# Designing a nanobody against a bacterial glutathione peroxidase

The target is glutathione peroxidase from Methylobacteriaceae.

Target sequence: MSDQLPDRLSVNPNSPFYDEAVLARGVGVRFKGVEKNNVEEYCVSEGWVRLSAGKTLDRAGNPMTVKLKGPVEPYFREAPEA

Starting nanobody, numbered sequentially: QVQLQESGGGLVQAGGSLRLSCAASGTISSILFMGWYRQAPGKERELVAGIDSDGEPIYADSVKSRFTISRDNAKNTVYLQMNSLKPEDTAVYYCAALTEDSTDFKYWGQGTQVTVSS

Predicted starting complex, target first:
């Protein structure tokens, strides 16, 4: 199992950045130091997150997202065992 | 804390226009995104349009080209110009905000009714 989070990760199976094995470990995201719920995608190097904006779909049939620009810190929700 | 107050709703004939306003007060410097949601009877609340702090708009496909979102940073107010209104646009419209210090969309206005008659 990888102990590293990818630079970019999406929960959408249609995204090239989807990674089921990483997601299965439980991934949280802090944006500007505060955890955000409903994160659809993040990118650390580019400094953004996309949050779902409800059930509304975009033109491609994917959930509409709000892109927030700023410092991003992903983490595994599973606490380190020691 | 952020407070949101909607205004501008009402009754209008199909093909008509309305302009909704959402005024924000409180810790407004923390607002990352403001948007308009709507909820018709028996339906789920859906995002209609939103605008981030950089002024970048997003729109649901059902309202694209007919609705325009804009913001006046000096007044901390977001506007929704609704043109070519249809009966299916009838709903309670809610303003919502996402802030730096909240984990999700937390701040909502009380709603303003828009009714479009045929």
């Amino acid at each position: 199992m990888s102990d590293q989070l990818p630079d970019r990760l999406s929960v959408n199976p249609n995204s090239p950045f989807y990674d089921e094995a990483v997601l299965a470990r439980g991934v949280g995201v802090r944006f500007k130091g505060v955890e955000k719920n409903n994160v659809e995608e993040y990118c650390v190097s580019e400094g953004w997150v996309r949050l779902s904006a409800g059930k509304t779909l975009d033109r491609a049939g994917n959930p509409m997202t709000v892109k927030l620009k700023g410092p991003v810190e992903p983490y595994f929700r599973e606490a380190p065992e020691a | 804390q952020v407070q949101l107050q909607e205004s501008g709703g009402g009754l209008v004939q199909a093909g008509g226009s309305l302009r909704l306003s959402c005024a924000a007060s409180g810790t407004i410097s923390s607002i990352l995104f403001m948007g308009w949601y709507r909820q018709a009877p028996g339906k789920e609340r859906e995002l209609v349009a939103g605008i981030d702090s950089d002024g970048e708009p997003i729109y649901a496909d059902s309202v694209k080209s007919r609705f325009t979102i804009s913001r006046d940073n000096a007044k901390n107010t977001v506007y929704l110009q609704m043109n070519s209104l249809k009966p299916e646009d009838t709903a309670v419209y809610y303003c919502a905000a996402l802030t730096e210090d909240s984990t999700d969309f937390k701040y909502w206005g009380q709603g303003t009714q828009v009714t479009v008659s045929s």

The structures here are modelled, and every effect on binding is a computational call based on how a structure prediction model scored the interface; nothing was measured.

## 1. L98->P and S102->N

This pair of CDR3 changes is computed to be strongly unfavorable, so the starting design remains the template. There, the binder's L98 packs against the target's L68, and the backbone of S102 hydrogen-bonds to the target's K36. The variant has no reliably modelled pose, so its new contacts can't be read. Proline is rigid and may disturb the loop, but the pair doesn't show which change does the harm.

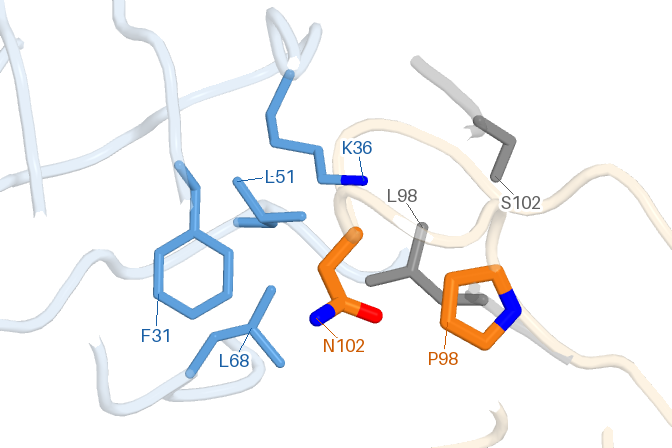
L98->P and S102->N, laid onto the earlier design's pose, with the old side chains gray, the new ones orange and target residues F31, K36, L51 and L68 blue. Here and below, any dashes link polar atoms that lie close in one sampled model; the text goes by what most predictions agree on, which may be fewer bonds.

## 2. L32->Y and E100->F

Together these are computed to be unfavorable, and the template stays put. In CDR1, L32 sits against the target's F31 and L68. In CDR3, E100 forms a salt bridge with the target's K32, packs on it, and makes a backbone hydrogen bond to K36. The variant's placement is too uncertain to compare contacts. One likely cost is charge: phenylalanine cannot pair with a lysine as glutamate does.

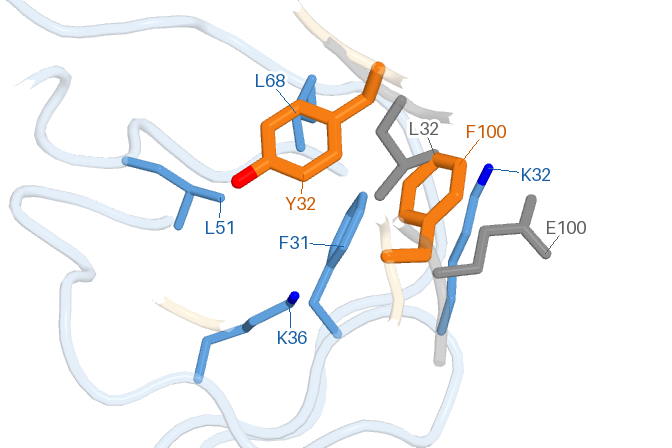
L32->Y and E100->F beside target residues F31, K32, K36, L51 and L68.

## 3. L32->R and T103->V

Another unfavorable result is computed here, and neither change is kept. L32 again gives up its place against F31 and L68, this time to a long, positively charged side chain. T103, in CDR3, packs on the target's E35 and shares a backbone-to-backbone hydrogen bond with N37. No dependable pose emerges for the variant. Arginine probably suits this spot poorly, since it brings positive charge to a greasy patch with the target's K32 and K36 close by.

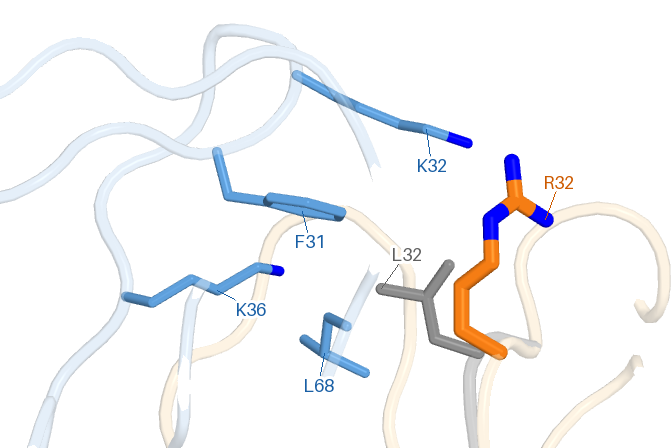
L32->R, laid onto the earlier design's pose, with target residues F31, K32, K36 and L68.

## 4. F33->Y

This single CDR1 change is computed to be favorable, and Y33 joins the template. Both the old phenylalanine and the new tyrosine pack on the target's V66. Elsewhere, the binder's F105 gains packing on A53 while L98 loses its packing on L68. Tyrosine keeps the aromatic ring and adds a polar hydroxyl, but no new hydrogen bond appears, so the contacts don't really explain the gain.

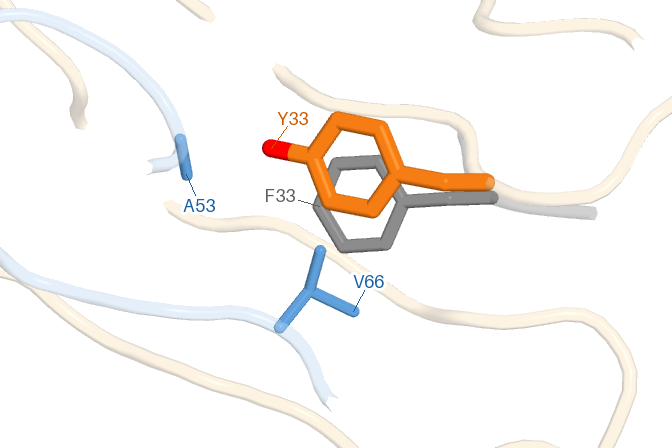
F33->Y beside target residues A53 and V66.

## 5. D101->E and T103->S

The two CDR3 changes are computed to be favorable together, and both are carried forward. Residue 101 only grazes the target's V34 and K36, before and after. At 103, serine keeps the backbone pairing with N37, loses threonine's packing on E35, and gains a side-chain hydrogen bond to E35's backbone. That bond may help, as serine is small and polar, but the credit can't be divided between the two changes.

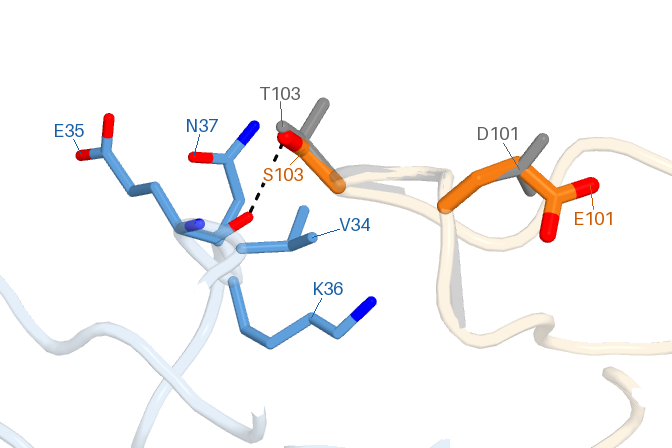
T103->S and D101->E beside target residues V34, E35, K36 and N37.

## 6. E100->I and S103->F

This combination is computed to be strongly unfavorable, and the template keeps E100 and S103. The new side chains do find partners: I100 packs on F31 and K32, and F103 packs on K36, N38, L51 and L68. In exchange, the salt bridge to K32 and S103's hydrogen bonds to E35 and N37 disappear, as do the backbone bonds from T99 and S102 to K36. The likely lesson is that added greasy contact doesn't repay the lost polar network.

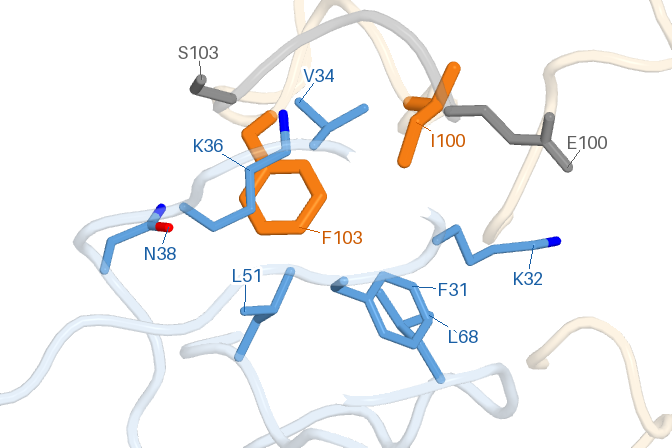
S103->F and E100->I beside target residues F31, K32, V34, K36, N38, L51 and L68.

## 7. D52->T and D54->Y

In CDR2, this pair is computed to be favorable, and the template takes on T52 and Y54. D52 makes only slight contact with the target's V66 and K67; T52 does the same and also reaches L68. D54 forms a salt bridge with K69, which Y54 replaces with packing on K69 and a side-chain hydrogen bond to K67's backbone. Threonine, being uncharged, may sit more easily near V66 and L68, though the pair leaves each change's share open.

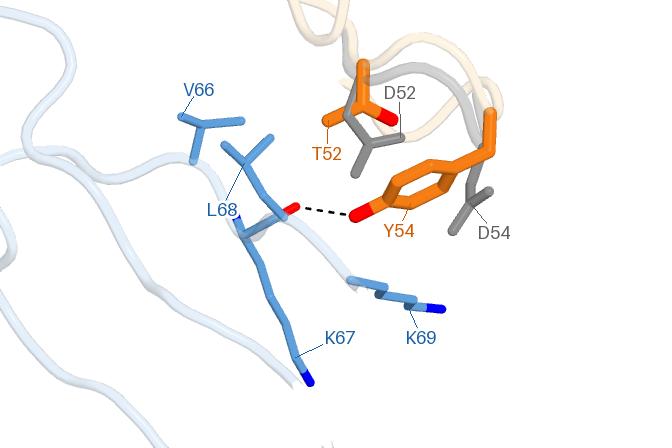
D54->Y and D52->T beside target residues V66, K67, L68 and K69.

## 8. Y54->D and F105->L

Restoring aspartate at 54 while changing 105 in CDR3 is computed to be favorable, and both changes enter the template. The contacts point the other way. Y54's packing on K69 and its hydrogen bond to K67's backbone give way to a light touch on K69 from D54, and L105 has no lasting target contact where F105 packed on A53. The improvement is therefore unexplained by the interface, and neither change can be credited alone.

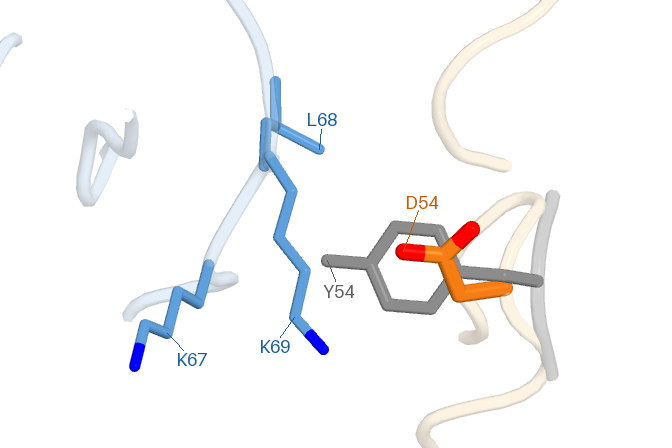
Y54->D beside target residues K67, L68 and K69.

## 9. L32->V

Trimming this CDR1 leucine is computed to be strongly unfavorable, and L32 stays in the template. V32 still packs on the target's L68 but no longer on F31. The binder's E100 also loses its packing on K32. Valine is one carbon shorter than leucine, which probably leaves it too small to cover both greasy neighbors.

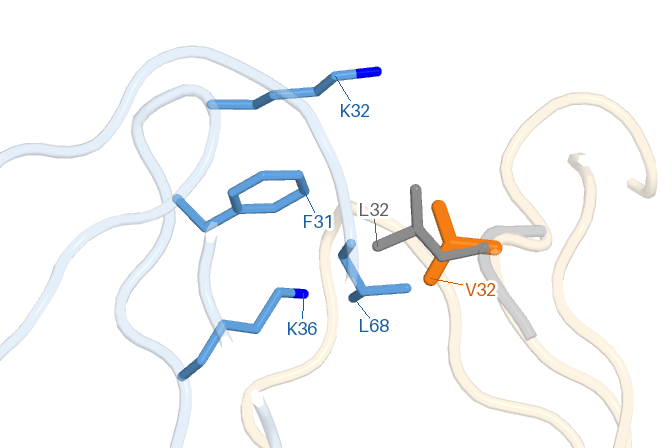
L32->V beside target residues F31, K32, K36 and L68.

## 10. L32->V and S103->A

With alanine at 103 added to the same valine, the variant is again computed to be strongly unfavorable, and the template is unchanged. V32 misses F31 as before. A103 keeps its backbone pairing with N37 but, lacking a hydroxyl, loses the side-chain hydrogen bond to E35's backbone. The binder's D104 gains a bond to N38. Since L32->V does large predicted harm alone, the effect of S103->A remains unclear.

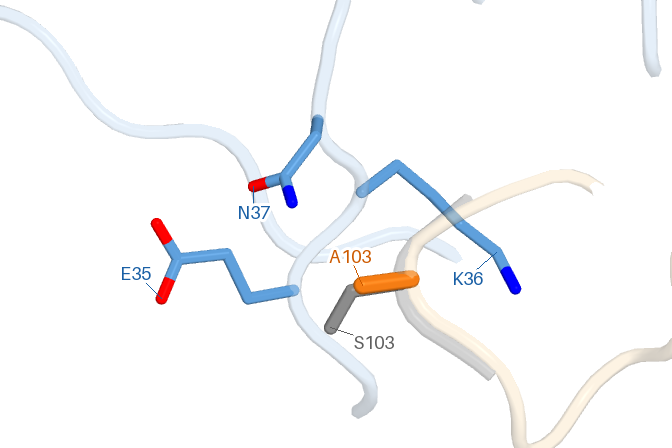
S103->A beside target residues E35, K36 and N37.

## 11. L98->V

Made alone, this CDR3 change is computed to be strongly unfavorable, so L98 remains. In the template, L98 lightly touches the target's L51 and L68; V98 touches K36 and L51 instead. I58 stops packing on V66, E100 loses its backbone bond to K36, and S103's side chain trades E35's backbone for N37. A new salt bridge between the binder's E44 and the target's K55 doesn't make up for this. The smaller valine probably fills the spot less well.

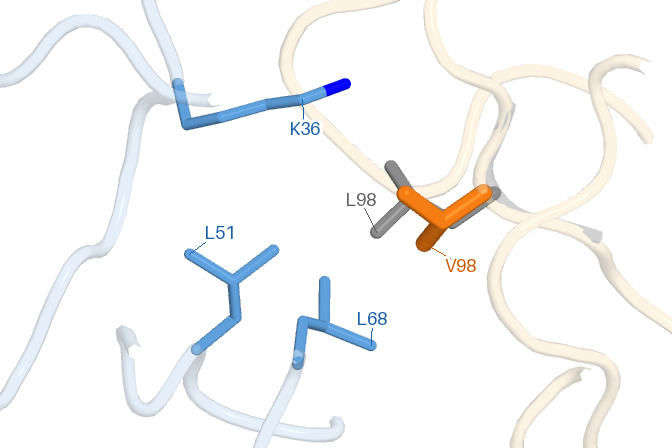
L98->V beside target residues K36, L51 and L68.

## 12. D54->E and L98->G

This pair is computed to be strongly unfavorable and is not adopted. D54 only brushes the target's K69, and glutamate would keep its negative charge. Glycine at 98 removes the side chain that reaches L51 and L68. The model settles on no trustworthy pose, so the contacts can't be compared. Losing the greasy side chain at 98 is a plausible cause, but the D54 change isn't tested separately.

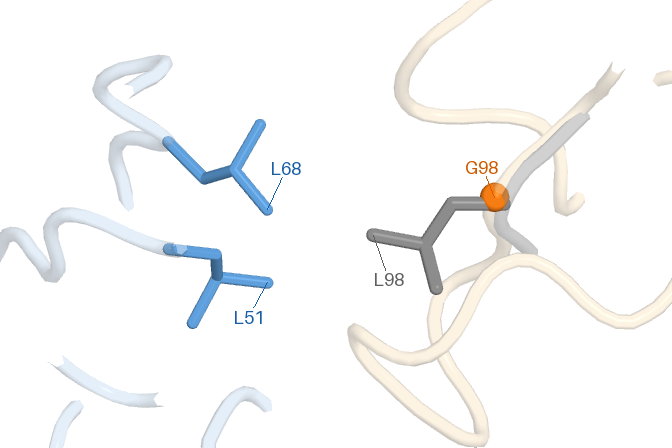
L98->G, laid onto the earlier design's pose, with target residues L51 and L68.

## 13. Y33->M and I58->S

The outcome is computed to be strongly unfavorable, leaving Y33 and I58 in place. M33 still packs on the target's V66. In CDR2, I58 packs on T65 and V66, while S58 merely touches them. The framework suffers too: Y37 loses its packing on A53 and its hydrogen bond to A53's backbone, and L47 loses its backbone bond to T56. Serine is probably too small and polar for the greasy contact I58 makes, though methionine may share the blame.

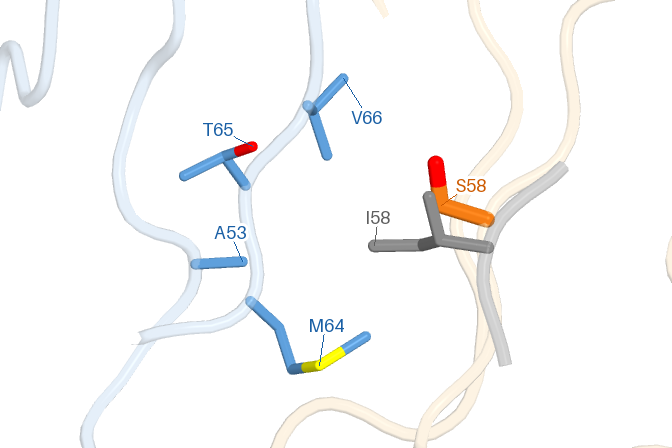
I58->S beside target residues A53, M64, T65 and V66.

## 14. Y33->M and Y59->W

Computed to be strongly unfavorable, this pair also leaves the template alone. M33 packs on V66 just as Y33 does, and residue 59 in CDR2 makes the same faint contact with the target's M64 as tyrosine or tryptophan. The one listed loss is L47's backbone hydrogen bond to T56. That seems a thin explanation for so large a drop, and the two changes can't be separated.

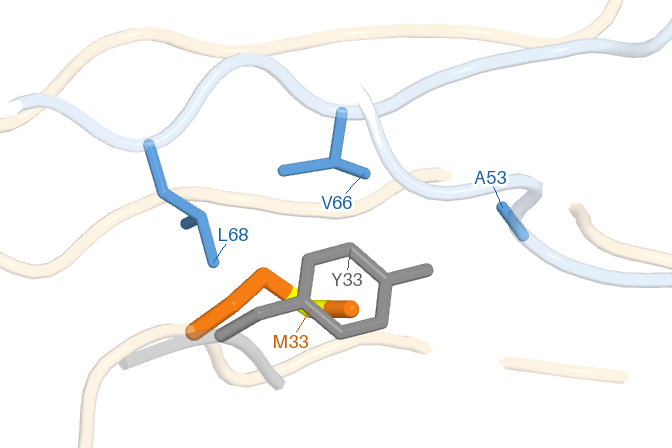
Y33->M beside target residues A53, V66 and L68.

## 15. L32->F and D104->L

These changes are computed to be strongly unfavorable together, and the template holds. L32 packs on F31 and L68; D104, in CDR3, packs on the target's N37 and hydrogen-bonds to it. The variant's pose is too uncertain to show what replaces them. Leucine's side chain can't form hydrogen bonds, so the polar link to N37 is probably one loss, with the bulkier phenylalanine a possible second.

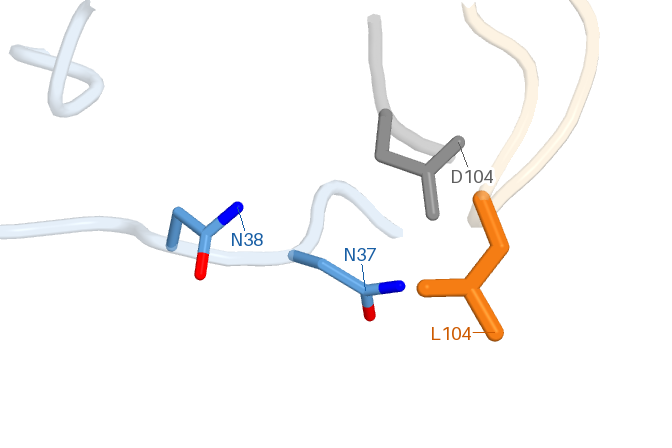
D104->L, laid onto the earlier design's pose, with target residues N37 and N38.

## 16. E100->D and S102->F

Here the result is computed to be strongly unfavorable, and E100 and S102 both stay. D100 keeps the salt bridge to the target's K32 but loses the packing on it and the backbone bond to K36. F102 retains its own backbone bond to K36, and S103 gains packing on N37. Aspartate carries the same charge on a shorter side chain, so charge alone is probably not enough at 100, although F102 may contribute to the drop.

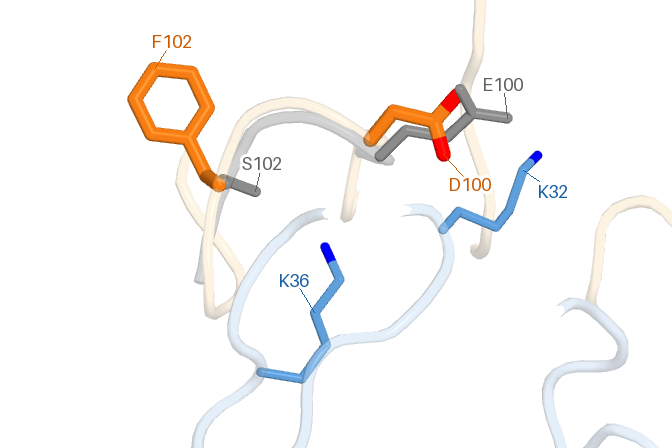
E100->D and S102->F beside target residues K32 and K36.

## 17. L32->I

This change is computed to be unfavorable, and leucine keeps its place. I32 packs on the target's L68 but not on F31. Isoleucine has as many carbons as leucine and is just as greasy, so the shape of the side chain, as well as its size, probably matters here.

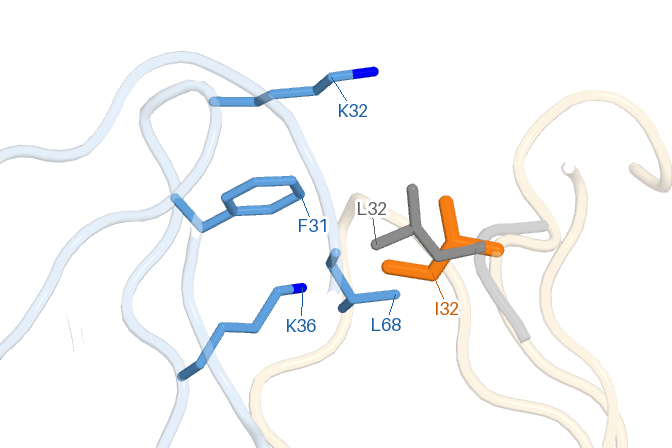
L32->I beside target residues F31, K32, K36 and L68.

## 18. L32->H and Y33->F

Computed to be strongly unfavorable, this CDR1 pair is left behind. H32 still packs on F31 and L68, and F33 still packs on V66. What goes missing is in CDR3, where E100 loses both its packing and its salt bridge with K32. Histidine is more polar than leucine and probably less at home against F31 and L68, but the return to phenylalanine at 33 may also count.

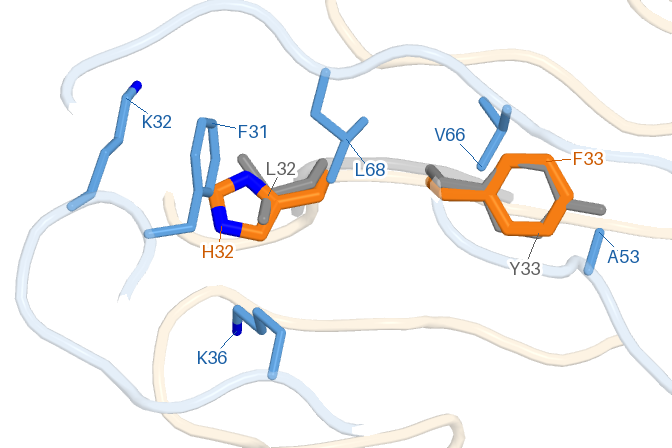
L32->H and Y33->F beside target residues F31, K32, K36, A53, V66 and L68.

## 19. T52->M and S103->W

This pair is computed to be strongly unfavorable, so T52 and S103 remain. M52 packs on V66 instead of L68. W103 packs on F31, K36, V49, L51 and L68 and hydrogen-bonds to N37's backbone, but S103's bonds to E35 and N37 are gone. L32 also loses F31, I58 loses V66, and D61 loses its bond to R59's backbone. The large tryptophan probably crowds out neighboring contacts.

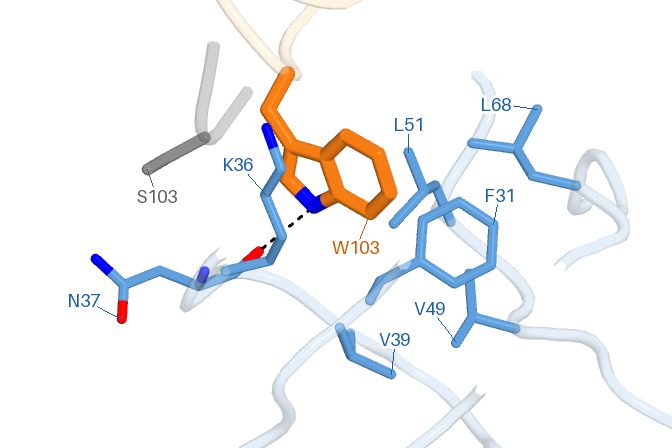
S103->W beside target residues F31, K36, N37, V39, V49, L51 and L68.

## The best design

The best design is the template from variant 8. It differs from the start by F33->Y, D52->T, D101->E, T103->S and F105->L, and is computed to be far more favorable.

Final sequence: QVQLQESGGGLVQAGGSLRLSCAASGTISSILYMGWYRQAPGKERELVAGITSDGEPIYADSVKSRFTISRDNAKNTVYLQMNSLKPEDTAVYYCAALTEESSDLKYWGQGTQVTVSS

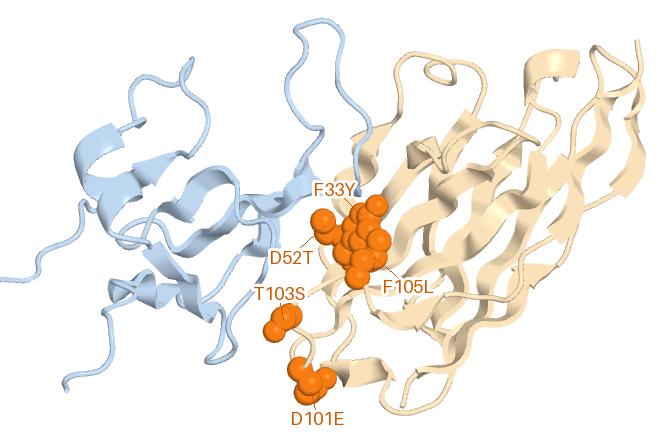
The whole final complex, with the target pale blue, the binder pale orange and the side chains that differ from the start as orange spheres.

## What this target wants from a binder

The predictions favor a greasy center with a precise polar edge. Leucine at 32 is the clearest need: it covers the target's F31 and L68, and valine or isoleucine alone does worse. Leucine at 98 also matters, since valine alone is strongly unfavorable. At 33, tyrosine beats phenylalanine in the starting design, for reasons the contacts don't show.

Along the edge, position 100 seems to want a full-length glutamate for K32, and 103 a small side chain with a hydroxyl, near E35 and N37. D104 likely helps by bonding to N37, and I58 by packing on T65 and V66. These four rest on paired changes, so they are less certain, as are the gains that came with T52, E101 and L105.

The predictions advise against positive charge at 32, bulky greasy groups at 103, and trading the polar contacts with K32, E35, K36 and N37 for extra greasy surface.